Mutations in an antibody Fv directed at Thermotoga maritima Cas2

The Fv covers one face of a charged helix on the CRISPR-associated endoribonuclease Cas2 from Thermotoga maritima, together with adjoining loops and a nonpolar patch of strand. All structures and binding effects here come from computation, not measurement.

Target: MYVIMVYDVNEKRVAKILKIARKYLKWVQNSVLEGELSPGKYEKLKLEVSRLIDEKEDSVRFYVMDSQKVFNLETLGVEKGEDGFIF

Starting design: VH: EVQLVESGPSLVKPSQTLSLTCSVTGDSSKFDYWNWIRKFPGNKLEFMGYIYDKRYTIYKPSLKSRISITRDTSKNQYFLQLNSVTAEDTATYYCARKQLSDDDDDEMSWYWGQGTSVTVSS VL: DIQMTQTTSSLSASLGDGITISCRASQDVFSFLNWYQQKPDGTVKLLIYYAKNLQSGVPSRFSGSGSGTDYSLTISNLEQEDIATYFCQQSLFNVLTFGGGTKLEIK

The two are predicted to dock like this:
Amino acid sequence: MYVIMVYDVNEKRVAKILKIARKYLKWVQNSVLEGELSPGKYEKLKLEVSRLIDEKEDSVRFYVMDSQKVFNLETLGVEKGEDGFIF
Amino acid sequence: EVQLVESGPSLVKPSQTLSLTCSVTGDSSKFDYWNWIRKFPGNKLEFMGYIYDKRYTIYKPSLKSRISITRDTSKNQYFLQLNSVTAEDTATYYCARKQLSDDDDDEMSWYWGQGTSVTVSS
Amino acid sequence: DIQMTQTTSSLSASLGDGITISCRASQDVFSFLNWYQQKPDGTVKLLIYYAKNLQSGVPSRFSGSGSGTDYSLTISNLEQEDIATYFCQQSLFNVLTFGGGTKLEIK
Repeated sequence: MYVIMVYDVNEKRVAKILKIARKYLKWVQNSVLEGELSPGKYEKLKLEVSRLIDEKEDSVRFYVMDSQKVFNLETLGVEKGEDGFIF
Repeated sequence: EVQLVESGPSLVKPSQTLSLTCSVTGDSSKFDYWNWIRKFPGNKLEFMGYIYDKRYTIYKPSLKSRISITRDTSKNQYFLQLNSVTAEDTATYYCARKQLSDDDDDEMSWYWGQGTSVTVSS
Repeated sequence: DIQMTQTTSSLSASLGDGITISCRASQDVFSFLNWYQQKPDGTVKLLIYYAKNLQSGVPSRFSGSGSGTDYSLTISNLEQEDIATYFCQQSLFNVLTFGGGTKLEIK
């Protein structure tokens, strides 16, 4: 299955949530990661994220779908993320 | 080797608090969920909630105002408290452990207690 | 809440037969679907996790299939020990929900 993770967390937790999420997903731009996940890896990701966030002020969204073919991606401006800056 | 045993009263009066204990054997892992599930007289199962990491809880929304799940790792036990019970809370209560594998395999296990019958009656 | 429906509440079958138990979710659960066996004495165990994976120690005559909203548990070559009630359960969301159960009897 394909997962897009989007987060809005307190600045003091931003580096940690990114480090956790990059174990499972590709960083594509600020506060956005995506990729293929097995059911077990998705459950582990959710648990590790839950351990870190403050549910009173932080927000994390997971968009779950069968494949990335469910949507078309169009990008404007510079391409960011792990793969967007390789020369 | 993992065993769970429920204990507590079999009869509770309406408006009181139901308190149950789950005693656990076996080691913890990184990805453990400590659940309470109940079965009503009509054989319908209801997930009540779980705790992980000693303090993070998820509750069924309809129970959230009156449920509490806590864990004592020093005694290898976890607990259910259900406040303001009514006859509709009469059920068999199970504790159950969900465990995800520590490695990258998609393995998981569920271990269930035997269940304890609780009647809410005057 | 995701509603899980097992339309067949009971089945009767003979030793050596095969049966299929159906489970429908009110929305896509992306194969986050488990099957449990509850024996007459009340003991419960996991049979199938993530729709199709056989739990360790469960006989290979048990299998799971399906995707999206429609899932099935198949039991081949029925044995006396298979007398039980079978439940499906979704685990996609943090709040878990169960099907109503299907009771299997051997005639």

Numbering is sequential along each chain rather than by an antibody scheme. Binder residues are marked VH or VL, and unmarked residues belong to Cas2. Each design is compared with its parent, the best design so far.

1. VH Tyr52 to Arg is paired with VH Leu100 to Phe. The CDR-H2 tyrosine lies against Leu47 and Ser50 and hydrogen-bonds to the latter, while the CDR-H3 leucine rests on Glu43 and Lys44. The pair is predicted to reduce affinity sharply and is discarded. No reliable pose emerges, but a positive charge near Arg51 or a crowded ring in CDR-H3 could be responsible.

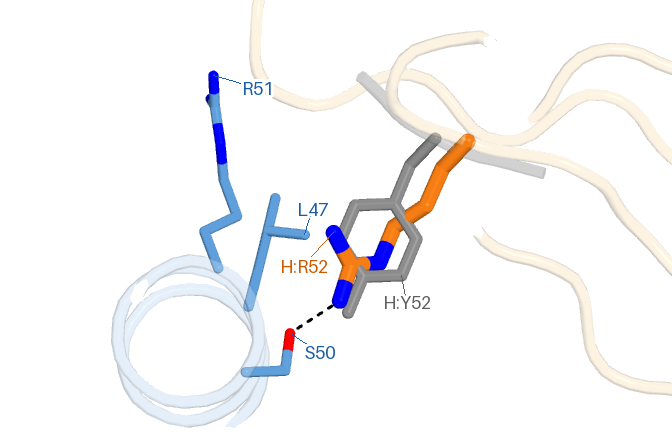
VH Tyr52 to Arg near Leu47, Ser50 and Arg51, with the old side chain gray, the new one orange and target residues blue. Throughout, dashed lines are the polar contacts of just the one model drawn; only those that persist from model to model count as bonds in the text.

2. VL Tyr50 to Ser accompanies VL Ser91 to Thr. The CDR-L2 tyrosine covers Pro39, Gly40 and Glu43 and hydrogen-bonds to that glutamate, which the CDR-L3 serine only grazes. In this model, the design appears much worse at binding, and the parent stands. Its placement is uncertain, though serine plausibly cannot replace the ring's surface or reach.

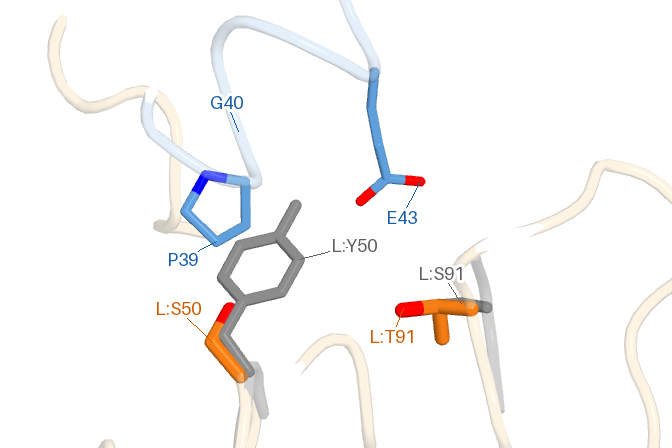
VL Tyr50 to Ser and VL Ser91 to Thr, overlaid on the parent's pose near Pro39, Gly40 and Glu43.

3. VH Lys30 to Tyr and VH Asp53 to Met alter residues that engage Arg51, through a backbone hydrogen bond and a salt bridge respectively. When they are modeled, the complex is strongly destabilized, so neither is kept. The Fv finds no dependable position. Losing the countercharge to Arg51 may contribute, as may the added ring in CDR-H1.

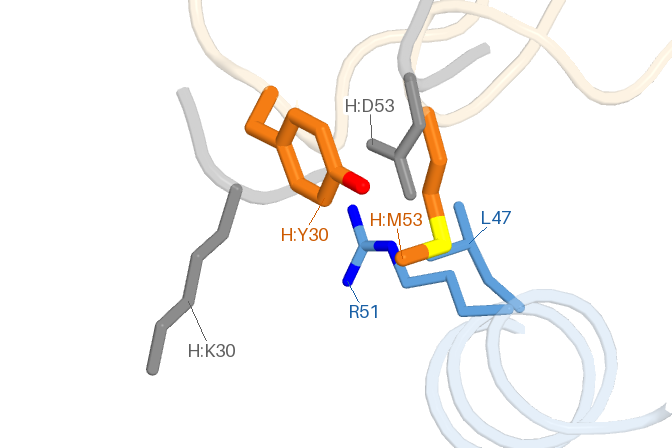
VH Lys30 to Tyr and VH Asp53 to Met, overlaid on the parent's pose near Leu47 and Arg51.

4. VH Leu100 to Asp joins VL Phe32 to Asp. The leucine contacts Glu43 and Lys44, and the CDR-L1 phenylalanine sits against Met1, Pro39, Tyr42 and Glu43. This variant is expected to bind far less tightly than the parent and is dropped. Its contacts are unresolved, but both mutations would put negative charge in place of nonpolar packing beside Glu43.

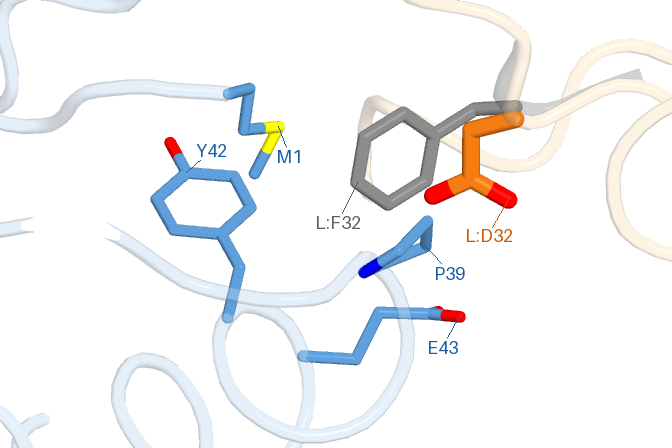
VL Phe32 to Asp, overlaid on the parent's pose near Met1, Pro39, Tyr42 and Glu43.

5. VH Ser101 to Trp is combined with VL Tyr50 to Asn. The serine makes a backbone hydrogen bond with Lys44, and the tyrosine spans Pro39, Gly40 and Glu43. The predicted effect is a large loss of affinity, leaving the parent in place. No trustworthy pose results. Tryptophan may distort CDR-H3, and asparagine probably leaves the helix tip poorly covered.

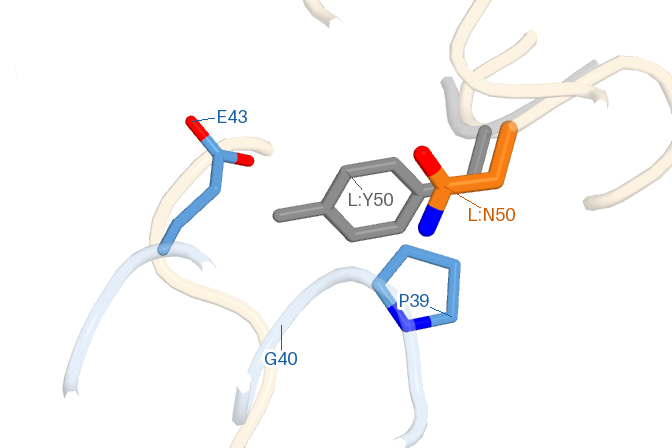
VL Tyr50 to Asn, overlaid on the parent's pose near Pro39, Gly40 and Glu43.

6. VH Asp53 to Glu lengthens the salt-bridge partner of Arg51, while VH Leu100 to Asn changes the side chain on Glu43 and Lys44. The modeled binder appears far poorer and is set aside. It does not dock convincingly. Since the acidic charge survives, the lost leucine packing is a reasonable suspect, although the longer acid may also fit badly.

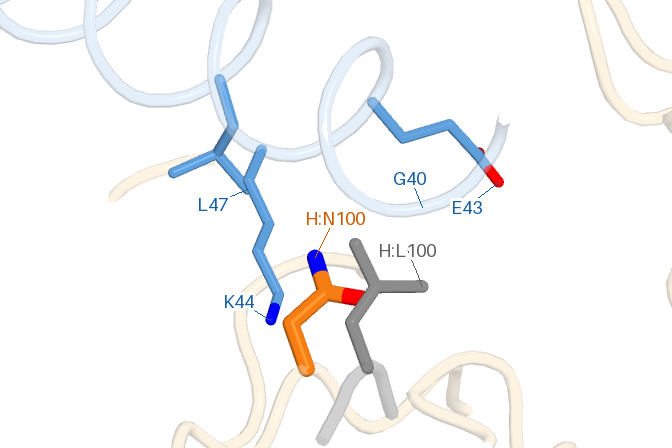
VH Leu100 to Asn, overlaid on the parent's pose near Gly40, Glu43, Lys44 and Leu47.

7. VL Phe30 to Met and VL Phe32 to Asn replace the CDR-L1 rings. The first lies on Val64, Met65 and Asp66, the second on Met1, Pro39, Tyr42 and Glu43. The modeled complex is essentially unaffected in stability, and the parent is retained. The methionine contacts Met1, Val64 and Met65, while the asparagine keeps only Pro39. Gains elsewhere, including a salt bridge from VH Asp104 to Lys41, may offset the lost packing.

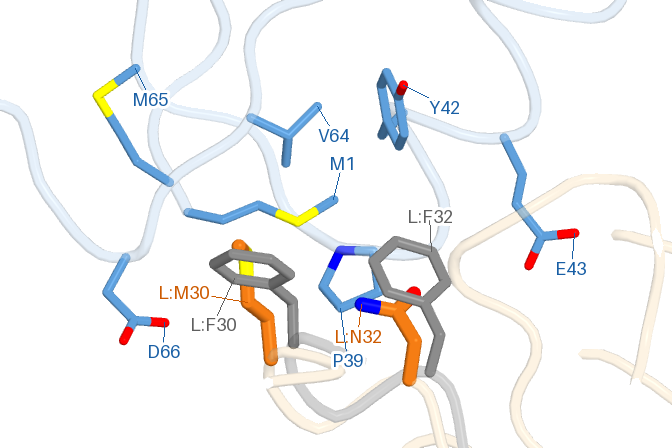
VL Phe30 to Met and VL Phe32 to Asn near Met1, Pro39, Tyr42, Glu43, Val64, Met65 and Asp66.

8. VH Tyr56 to Lys comes with VL Phe93 to Leu. The tyrosine leans on Arg51 and hydrogen-bonds to its backbone, whereas the phenylalanine has no persistent contact. This variant is predicted to bind more tightly and becomes the parent. The lysine hydrogen-bonds to the backbone of Ser50, Arg51 and Ile53, and the leucine stays clear of Cas2. VH Asp104 pairs with Lys41 and VH Tyr52 shifts its hydrogen bond from Ser50 to Glu55, but VH Asp53 loses its salt bridge. An amine probably suits the free carbonyls at the helix end, though its effect is not isolated.

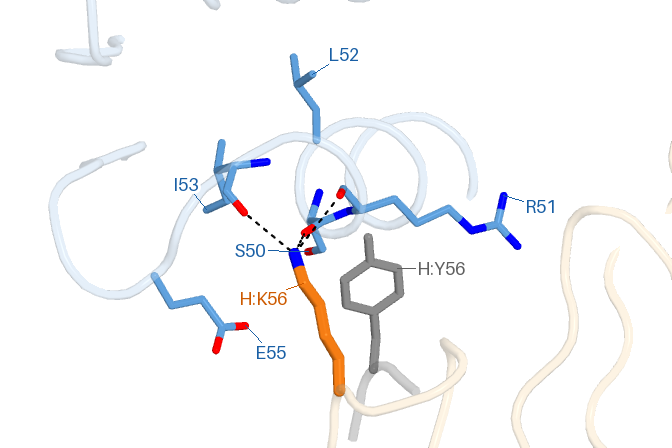
VH Tyr56 to Lys near Ser50, Arg51, Leu52, Ile53 and Glu55.

9. VH Lys54 to Asn changes a residue with no lasting contact, and VL Phe32 to Leu changes the ring on Met1, Pro39, Tyr42 and Glu43. The pair is predicted to enhance affinity and is carried forward. The leucine keeps the ring's partners, the asparagine makes no steady contact, and VH Asp53 regains its salt bridge to Arg51. Leucine may fit more comfortably, or removing a positive charge near Arg51 may help.

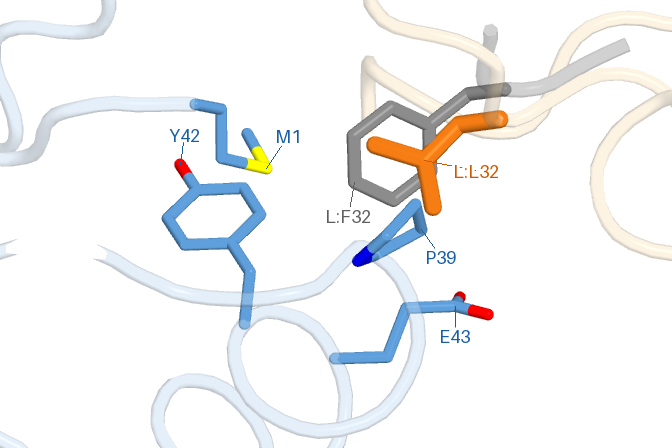
VL Phe32 to Leu near Met1, Pro39, Tyr42 and Glu43.

10. VH Lys98 to Arg and VH Ser101 to Asp alter CDR-H3, where the lysine pairs with Glu43 and the serine's backbone bonds to Lys44. In this model, binding appears much weaker, and the parent remains. Both interactions persist, but the loop's other contacts with Lys44 rearrange and VH Asp104 loses its bridge to Lys41. A bulkier base or another acid may unsettle this aspartate-rich loop.

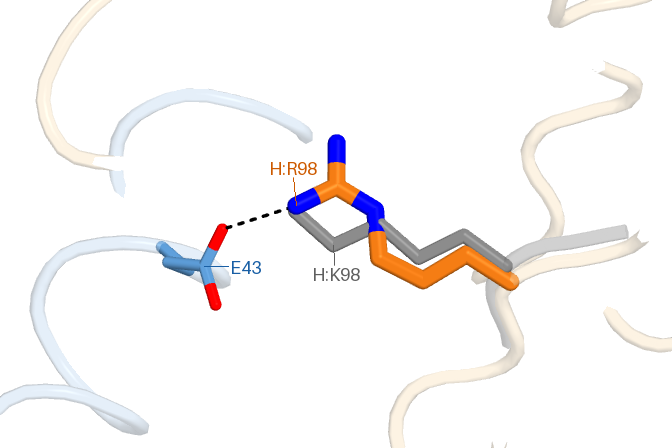
VH Lys98 to Arg near Glu43.

11. VH Ser101 to Ala and VL Tyr50 to Phe each remove a hydroxyl. The serine meets Lys44 through a backbone bond, and the tyrosine hydrogen-bonds to Glu43. When the pair is modeled, the complex is markedly destabilized, so it is not adopted. The backbone bond and ring packing survive, but the ring's hydrogen bond and the VH Asp104 bridge to Lys41 disappear. A new bond from VL Ser91 to Glu43 apparently cannot compensate, suggesting that at least one of the hydroxyls matters.

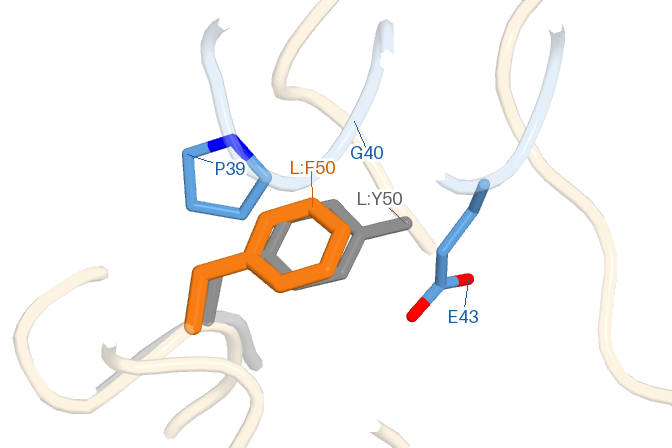
VL Tyr50 to Phe near Pro39, Gly40 and Glu43.

12. VH Lys30 to Met is paired with VL Ser31 to Gln. The lysine rests against Arg51 and makes a backbone bond with it, while the serine just brushes Pro39. This variant is expected to bind about as tightly as the parent, which is kept. Contacts are unchanged, so the lysine's charge seems dispensable.

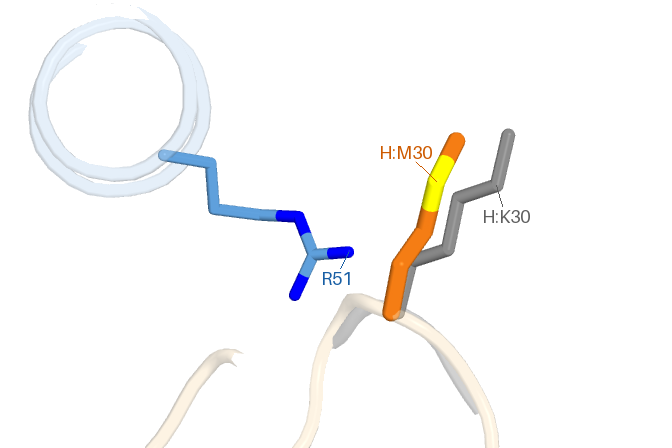
VH Lys30 to Met near Arg51.

13. VH Met108 to Lys accompanies VL Tyr50 to Leu. The CDR-H3 methionine scarcely reaches Glu43, while the tyrosine bonds to it and covers Pro39 and Gly40. Predicted affinity falls steeply, and both mutations are discarded. The pose is unreliable. Leucine, like every earlier replacement there, cannot reproduce the tyrosine's hydrogen bond, though the added lysine may also be disruptive.

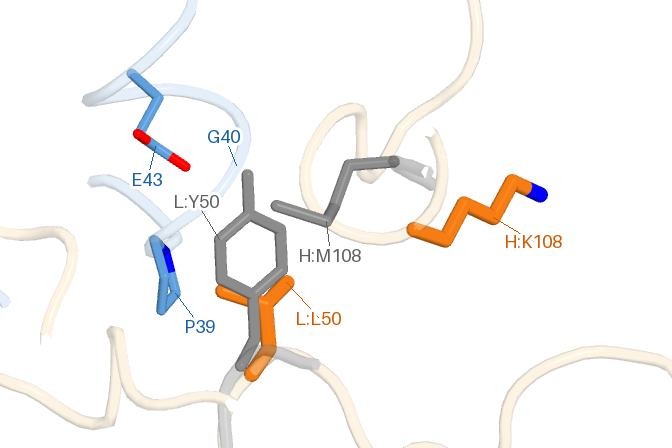
VL Tyr50 to Leu and VH Met108 to Lys, overlaid on the parent's pose near Pro39, Gly40 and Glu43.

14. VL Asp28 to Phe removes an acid close to the like-charged Asp66, and VL Leu92 to Arg alters a CDR-L3 residue whose backbone bonds to Lys46. The modeled design appears worse at binding and is not kept. The phenylalanine lies against Asp66 and the backbone bond holds, but VL Leu32 loses Met1 and VH Lys56 loses Ile53. Arginine near Lys46 may cost more than the relieved repulsion gains.

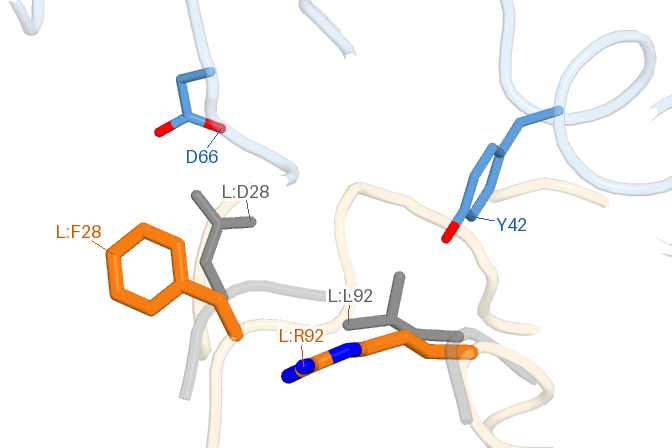
VL Leu92 to Arg and VL Asp28 to Phe near Tyr42 and Asp66.

15. VH Tyr33 to Thr and VH Tyr52 to Ile replace rings that lie on Leu47, the latter also on Ser50. When they are modeled, the complex is stabilized, and both are retained. The isoleucine keeps Leu47, the threonine hardly meets it, and VH Phe31 gains Lys44 and Glu48. VH Lys56 gives up its backbone bonds to Ser50 and Arg51. Smaller side chains may let CDR-H1 settle closer to the helix.

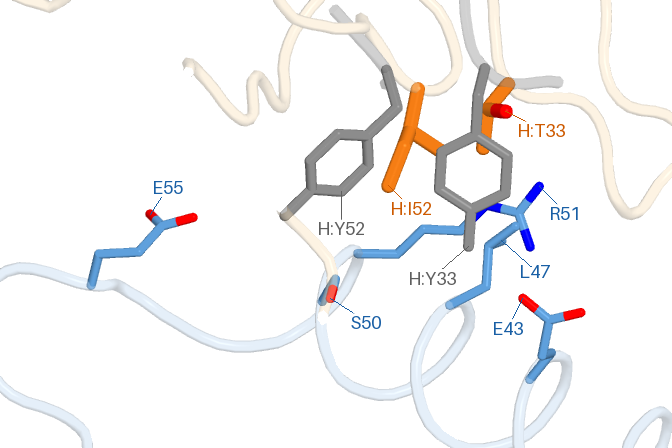
VH Tyr52 to Ile and VH Tyr33 to Thr near Glu43, Leu47, Ser50, Arg51 and Glu55.

Design 15 is the best overall, with a confidently modeled interface and predicted binding far stronger than at the start. It carries VH Thr33, Ile52, Asn54 and Lys56, and VL Leu32 and Leu93.

Final design: VH: EVQLVESGPSLVKPSQTLSLTCSVTGDSSKFDTWNWIRKFPGNKLEFMGYIIDNRKTIYKPSLKSRISITRDTSKNQYFLQLNSVTAEDTATYYCARKQLSDDDDDEMSWYWGQGTSVTVSS VL: DIQMTQTTSSLSASLGDGITISCRASQDVFSLLNWYQQKPDGTVKLLIYYAKNLQSGVPSRFSGSGSGTDYSLTISNLEQEDIATYFCQQSLLNVLTFGGGTKLEIK

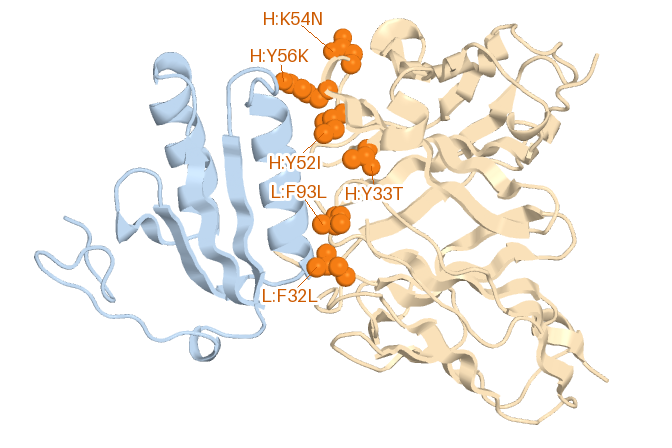
The final complex, with Cas2 pale blue, the Fv pale orange and side chains that differ from the start as orange spheres.

Because all mutations come in pairs, single-position preferences are inferences. Around Glu43, the predictions favor keeping VL Tyr50 with its ring and hydroxyl, VH Lys98 as a countercharge and VH Leu100 for packing. They also favor VH Ser101 within an acidic CDR-H3 that engages Ser38, Lys41 and Lys44.

Leu47 is best served by nonpolar contact from VH Phe31 and a compact VH Ile52. At the helix end, the predictions favor VH Asp53 opposite Arg51 and VH Lys56 reaching the Ile53 backbone and Glu55. Leucine at VL 32 suits Met1 and Pro39, while phenylalanine or methionine at VL 30 covers Val64 and Met65.

They disfavor replacing VL Tyr50, VH Leu100 or VH Ser101, adding acids beside Glu43, and placing arginine at VH 52, VH 98 or VL 92.